# Side-chain edits in a minibinder for ribosomal RNA small subunit methyltransferase D

The starting design is a helical, 76-residue minibinder that sits with its first two helices against ribosomal RNA small subunit methyltransferase D.

Target sequence: MVKRKQHSPRTSGTNGRSGSIRIISGRWRGRKLPVHDAEGLRPTTDRVKETVFNWLAPDIPRARCLDLFSGSGGLGFEAASRGAEHVVMLELNKQAHAQLKQNAESLKADNIEIHHTDALTFLNQAATPFDVVFIDPPFRKDLLEETLTKLENNGWLAANAMIYIEAEKELNSLPVPAHWHLSKDKTAGQVTFKLYEREE

Starting binder: MLSFDEKNRLQDEMLSEILAVLEARRGGRRFPDPGNAKRALRRLLGSGSFGEAFSDPETRRAALEIVARYRERLRR

The two are predicted to dock like this:
Amino acid sequence: MVKRKQHSPRTSGTNGRSGSIRIISGRWRGRKLPVHDAEGLRPTTDRVKETVFNWLAPDIPRARCLDLFSGSGGLGFEAASRGAEHVVMLELNKQAHAQLKQNAESLKADNIEIHHTDALTFLNQAATPFDVVFIDPPFRKDLLEETLTKLENNGWLAANAMIYIEAEKELNSLPVPAHWHLSKDKTAGQVTFKLYEREE
Amino acid sequence: MLSFDEKNRLQDEMLSEILAVLEARRGGRRFPDPGNAKRALRRLLGSGSFGEAFSDPETRRAALEIVARYRERLRR
């Protein structure tokens, strides 16, 4: 009867739930990084990361990468591990940002820059072009549209940049500029994963 | 034994040498976006069609010789 020890929910100050992400390939292959769960966040699955980074295998080495909504850091840390020259990671949530900083320190990463900021504020600053951009925002159509507009118009994208977007399945048509060409597209459950190649 | 970073650097050196061969065949004209050209070369290497991508036999031979020279050091 006393199945799992019958006691109250966890009340520790550390968190009510914890987990980890695993780096799949590259210089940190096999490392596990703690993730502080904010509101039941689940780390990006290994299968999703395998798919995305198989798509980007020729693009990541020596690239400048931007992870606009880093969360657990699954995409940003994997890019840095697979040979990106520089990875910028943004996170607005204070606890998630602190965890990203601790994880970068644990890896002794020398190619990761982490900012405690929202994506729109960051994109209003003086721009430096990126070769690869990861966009996995909270599912809000207005946030996605504004993010894409600032990326394109404010100089954040290199001529042939690759842009990865994770979106709700219901958004079959994303509000991307006409010169971004869909290169890869996959749906799993209620989520779609799209990779665009920007042409100039 | 080479670290991942050392292998990454060596792969970039290999691609730069191959690009130089291609530039020589273009009368010395440089590619306007060498990063993009290297990405295209990486795609060809990963696909297994690298040798077939060069119609000119002299260029093909030079590129394959470069790949062979780096192969032992890279340990794919």

On binder helix 1, F4 rests against target G26, R27, R82 and G83, D5 forms a salt bridge with target R27, and N8 hydrogen-bonds to the backbone of target G83. On helix 2, N36 meets target N160, while R39, R42 and R43 gather around target P58, D59 and P61. Every structure and binding effect described here comes from computation, not from experiment.

Each trial is compared with the baseline, meaning the best design up to that point.

## Trial 1: F4K

The F4K variant is expected to be a much weaker binder. The binder's phenylalanine lies against target G26, R27, R82 and G83, where glycine backbone and arginine side chains offer surfaces suited to a flat ring. With lysine, no reliable pose emerges. It probably gives up that packing while bringing positive charge close to the arginines. F4 stays.

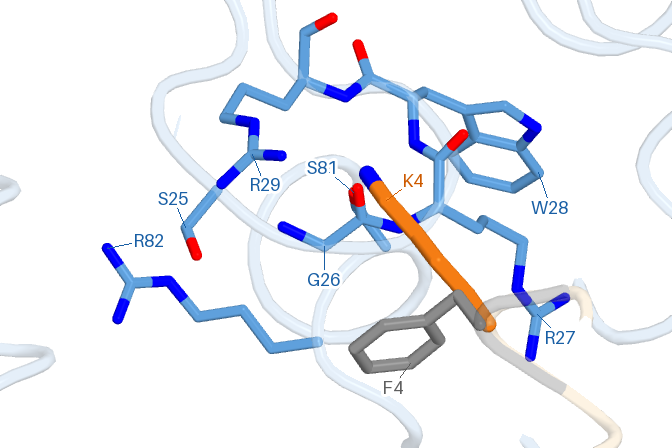
F4K overlaid on the baseline pose, with the old side chain gray, the new one orange and target residues, including G26, R27 and R82, blue. Here and below, any dashes link polar atoms that lie close in one sampled model; the text follows the consensus of the predictions, so the two can differ.

## Trial 2: F4D

F4D is also expected to give a far weaker binder, and is dropped. An acid might seem a natural partner for target R27 and R82, yet the variant cannot be placed with confidence. The likely lesson is that complementary charge on a short side chain cannot replace the ring's broad contact.

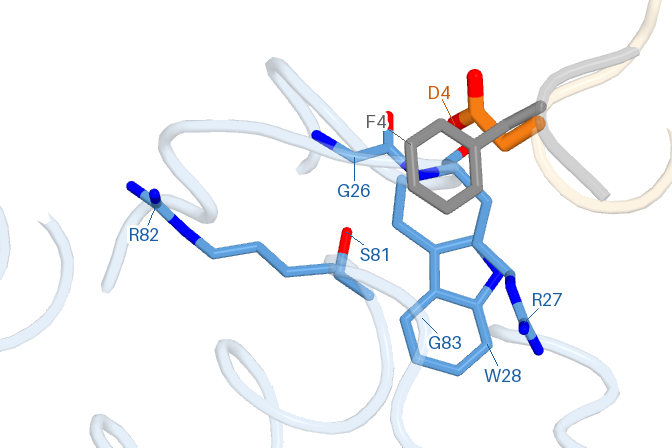
F4D overlaid on the baseline pose, near target G26, R27, R82 and G83.

## Trial 3: D33H

With D33H, the prediction is a much weaker binder, so the baseline stands. D33 sits in a binder loop and only grazes target N160, while the histidine variant has no dependable pose. So faint a contact does not explain the loss. The aspartate may help shape the loop leading into helix 2.

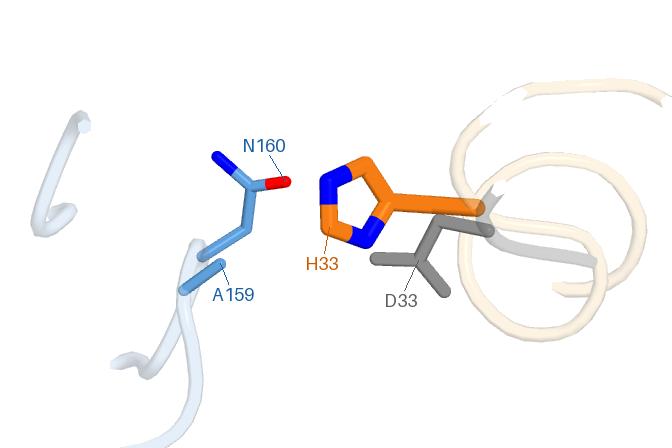
D33H overlaid on the baseline pose, beside target A159 and N160.

## Trial 4: F4H and R42L

Together, F4H and R42L are expected to make a far weaker binder. Histidine offers a smaller, more polar ring to the patch around target R27 and R82. Leucine cannot reproduce the hydrogen bond from binder R42 to the backbone of target P58. Either change could be why the binding mode becomes uncertain, and neither is kept.

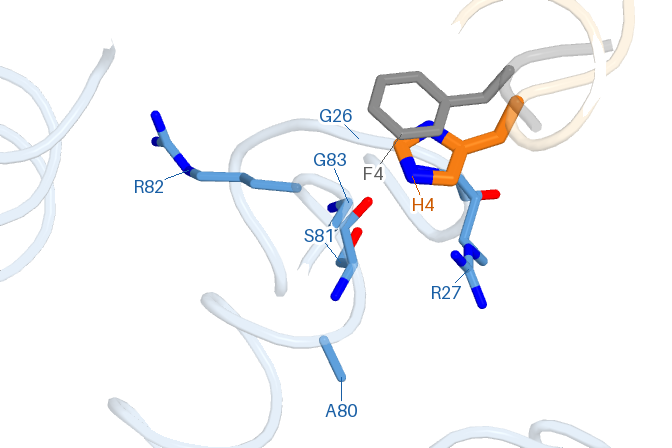
F4H overlaid on the baseline pose, with target G26, R27, R82 and G83.

## Trial 5: R42P and R43K

A much weaker binder is predicted for R42P with R43K. In the baseline, binder R42 lies against target P58 and P61, and binder R43 pairs with target D59. The variant has no trustworthy pose and is set aside. Proline may distort helix 2, and lysine keeps the charge without arginine's hydrogen-bonding geometry, but their effects cannot be separated.

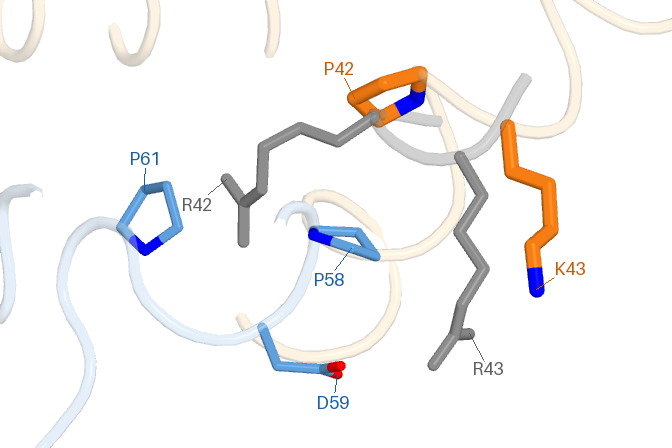
R42P and R43K overlaid on the baseline pose, near target P58, D59 and P61.

## Trial 6: D12E and N36Y

Combining D12E with N36Y is expected to yield a far weaker binder. Beforehand, binder D12 just brushes target R62 and binder N36 sits against target N160. Afterwards, the complex is too uncertain to read. Tyrosine could be too bulky beside N160, although the longer acid may contribute too. The starting design remains the baseline.

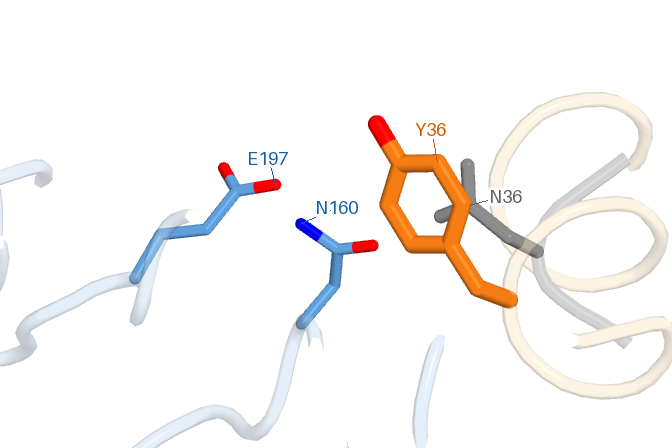
N36Y with target N160 and E197.

## Trial 7: R9A and G51P

The design carrying R9A and G51P is expected to be a stronger binder, and both edits go forward. Neither position, on helices 1 and 3 respectively, holds a lasting target contact before or after. Elsewhere, however, binder D12 gains a salt bridge with target R62.

The effect is presumably indirect. Removing an arginine about one helical turn from D12 might free the acid to pair with the target, or proline might stiffen the binder locally.

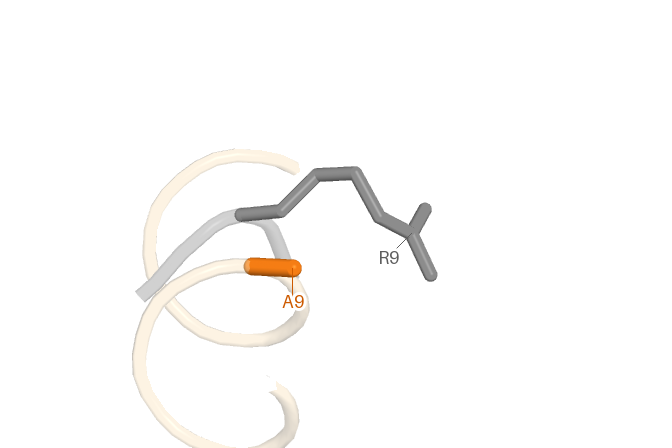
R9A, with no target residue close enough to draw.

## Trial 8: G46F

G46F is predicted to make a stronger binder and joins the baseline. Glycine at this spot on helix 2 has no steady contact, whereas phenylalanine reaches target A57 and P58. Binder R42 also picks up a hydrogen bond to the backbone of target P61. Covering the nonpolar alanine and proline plausibly drives the gain, and replacing glycine may steady the helix as well.

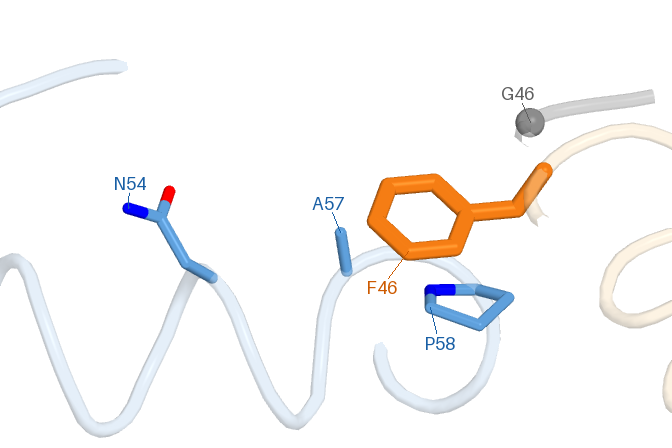
G46F with target N54, A57 and P58.

## Trial 9: N36S and R42K

With N36S and R42K, the design is expected to be a much weaker binder, and both are discarded. Binder N36 only skims target N160 in this baseline, but binder R42 lies along target P58 and P61 and hydrogen-bonds to their backbones. The variant finds no convincing pose. Lysine may be a poor substitute for arginine's flat guanidinium group, though serine could share the blame.

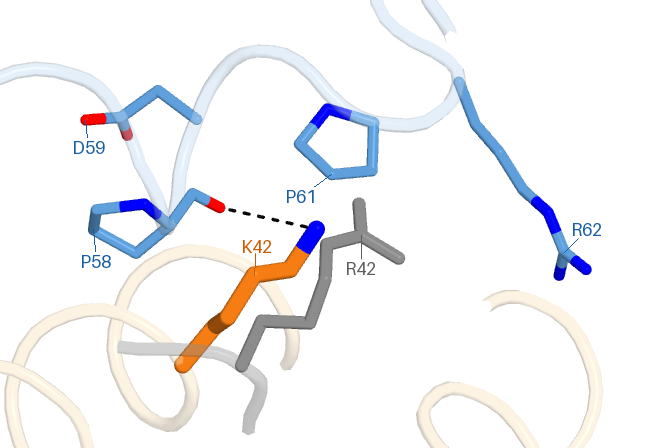
R42K with target P58, D59, P61 and R62.

## Trial 10: N8L

A stronger binder is expected from N8L, which is carried forward. By this stage, binder N8 makes only glancing contact with target P61, R62 and G83. Leucine settles against P61 and G83. A proline ring and a glycine probably offer a better seat for a nonpolar side chain than for an amide that has lost its steady hydrogen bond.

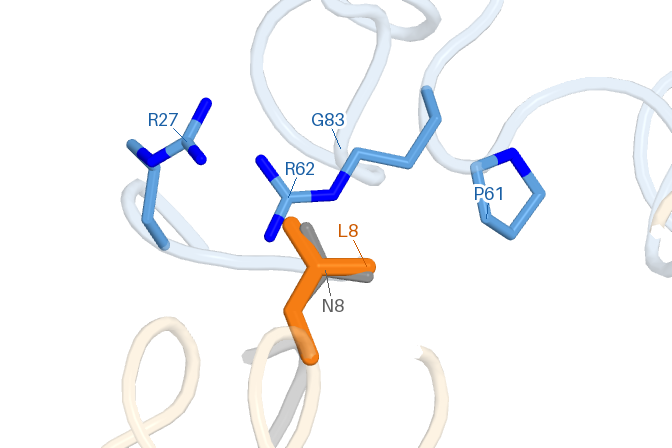
N8L with target R27, P61, R62 and G83.

## Trial 11: R29E

R29E leaves predicted binding about the same, so the baseline keeps R29. Neither side chain at this binder loop position stays in contact with the target, which likely explains why even a charge reversal matters little.

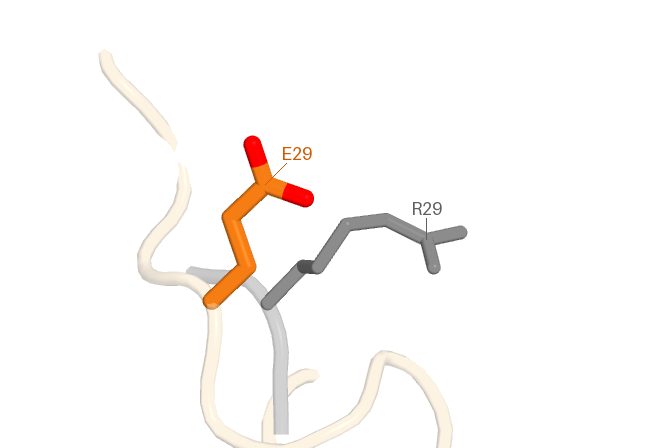
R29E, with no target residue near enough to show.

## Trial 12: F4T and R43M

Pairing F4T with R43M is expected to produce a far weaker binder. Threonine removes the ring that covers the patch around target G26 and R82. Methionine removes the charge of binder R43, which now forms salt bridges with target D59 and E197. No reliable pose remains, and either loss could be responsible. The baseline is unchanged.

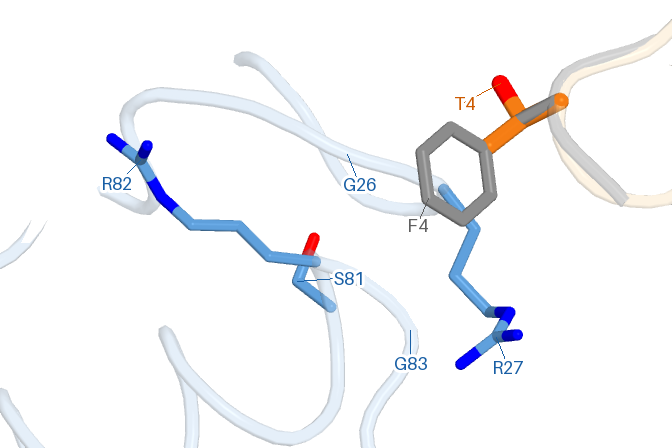
F4T overlaid on the baseline pose, near target G26, R27, R82 and G83.

## Trial 13: R42V

The R42V variant is expected to be a weaker binder and is not kept. The binder's arginine spans target P58 and P61, while valine reaches only P58. Other contacts shift too: binder R39 leaves target D59 for D131, and binder D12 leans on target R62. Since R42 has no steady hydrogen bond in this baseline, lost reach seems the likelier cause.

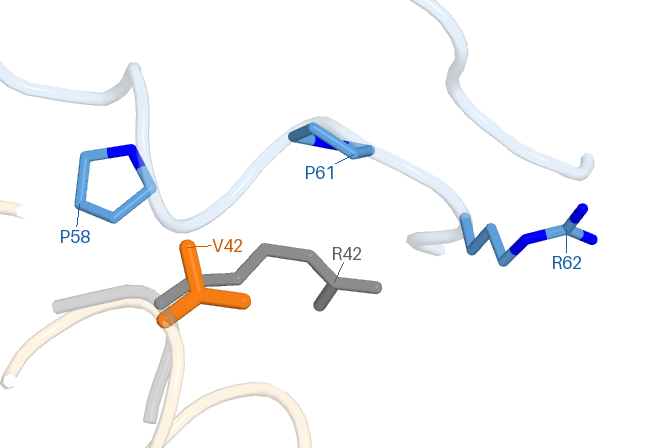
R42V with target P58, P61 and R62.

## Trial 14: A40Q

A40Q is expected to make neither a stronger nor a weaker binder. Alanine on helix 2 has no regular target partner, and glutamine only just reaches target N160, apparently too lightly to matter. A40 stays.

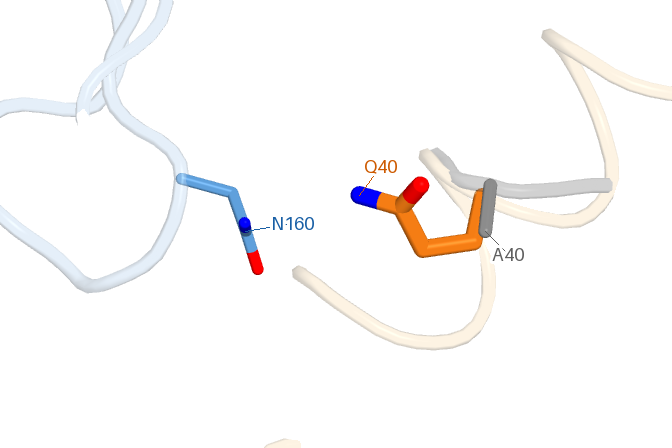
A40Q beside target N160.

## Trial 15: P51G

Predicted binding is essentially unchanged by P51G, and the baseline retains proline. Neither residue engages the target steadily. Because this edit undoes half of trial 7, it points to R9A as the likelier source of that gain, although the binder has changed elsewhere since then.

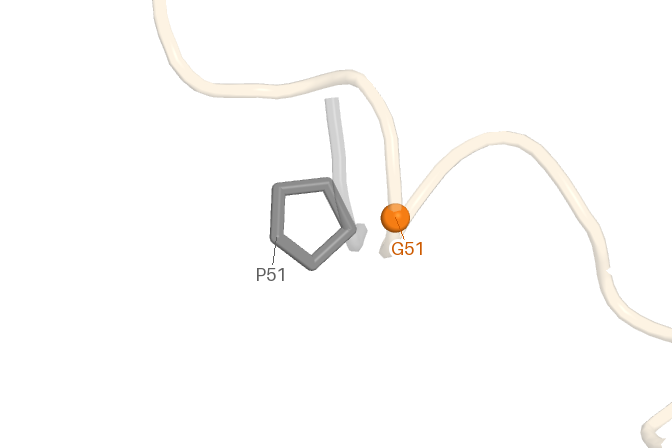
P51G, with no target residue within drawing range.

## Trial 16: L8F and D12E

The variant with L8F and D12E is expected to bind about as well as the baseline, which stays in place. Phenylalanine keeps leucine's contacts with target P61 and G83 and adds R62. Glutamate turns a light touch on target R62 into packing and a salt bridge, but binder R39 loses contact with target D59. These changes may offset one another.

Tolerance of D12E here also casts suspicion on N36Y in trial 6, without isolating it.

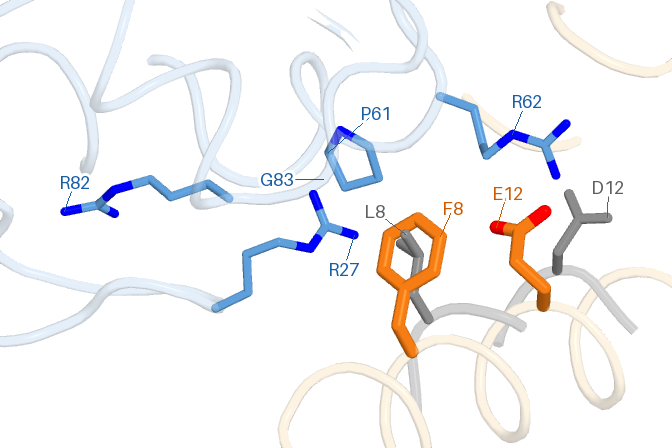
L8F and D12E with target R27, P61, R62, R82 and G83.

## Trial 17: D5L and R43Y

For D5L with R43Y, the expectation is a much weaker binder, so neither is adopted. Binder D5 normally pairs with target R27, and binder R43 with target D59 and E197. Uncharged replacements cannot form those salt bridges, a plausible reason the variant lacks a well-defined pose. The share of each edit is unknown.

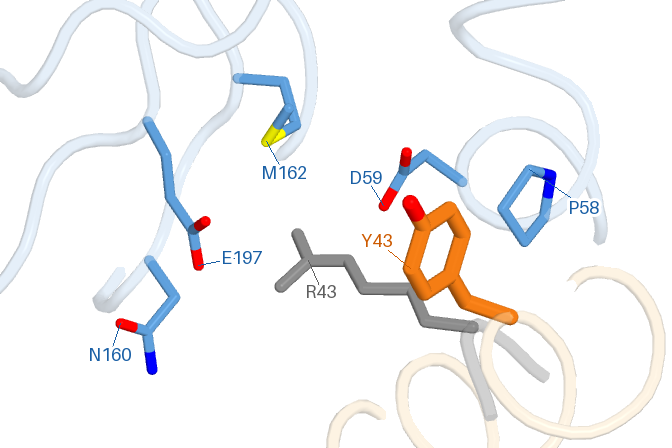
R43Y overlaid on the baseline pose, near target P58, D59, M162 and E197.

## Trial 18: D5W and F46L

D5W plus F46L is expected to give a far weaker binder, and the baseline holds. Tryptophan rests against target R27 but gives up the salt bridge. Leucine still contacts target A57 and P58, and binder R42 regains a hydrogen bond to the P58 backbone. The missing charge pair is the most visible explanation, though leucine may also cover its patch less well than phenylalanine.

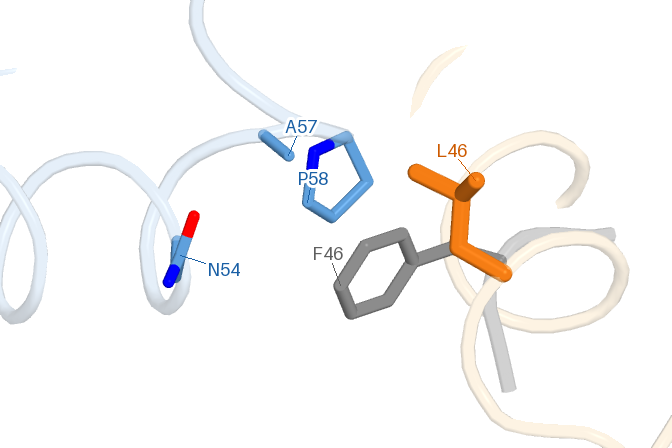
F46L with target N54, A57 and P58.

## The final design and what the target wants

The best design is the one from trial 10, carrying N8L, R9A, G46F and G51P. It is expected to be a much stronger binder than the start, and its interface is predicted with confidence.

Final binder: MLSFDEKLALQDEMLSEILAVLEARRGGRRFPDPGNAKRALRRLLFSGSFPEAFSDPETRRAALEIVARYRERLRR

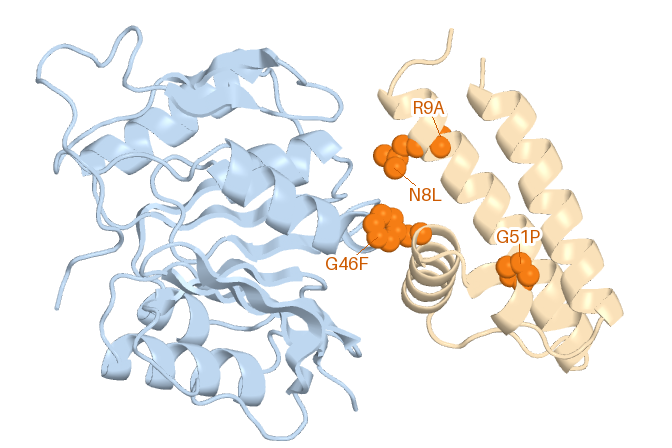
The final complex, with the target pale blue, the binder pale orange and side chains that differ from the start as orange spheres.

On binder helix 1, the predictions favor phenylalanine at position 4 against target G26, R27, R82 and G83, and a hydrophobic residue such as leucine at 8 against target P61 and G83. An acid at 5 facing target R27 and a small residue at 9 also appear preferred, on evidence from paired edits.

On helix 2, they favor phenylalanine at 46 over target A57 and P58, and a long arginine at 42 across target P58 and P61. Arginine at 43, bridging target D59 and E197, looks worth keeping, though it is never edited alone. Binder R39 touches target D59 and hydrogen-bonds to the backbones of target A159 and N160, but no alternative is tested.

The predictions argue against charged residues at binder position 4, valine at 42, histidine at 33, and combinations that remove the salt bridges at 5 or 43. Positions 29, 40 and 51 tolerate the substitutions tried. Overall, they favor nonpolar cover for the target's exposed prolines and glycines, with complementary charges preserved alongside.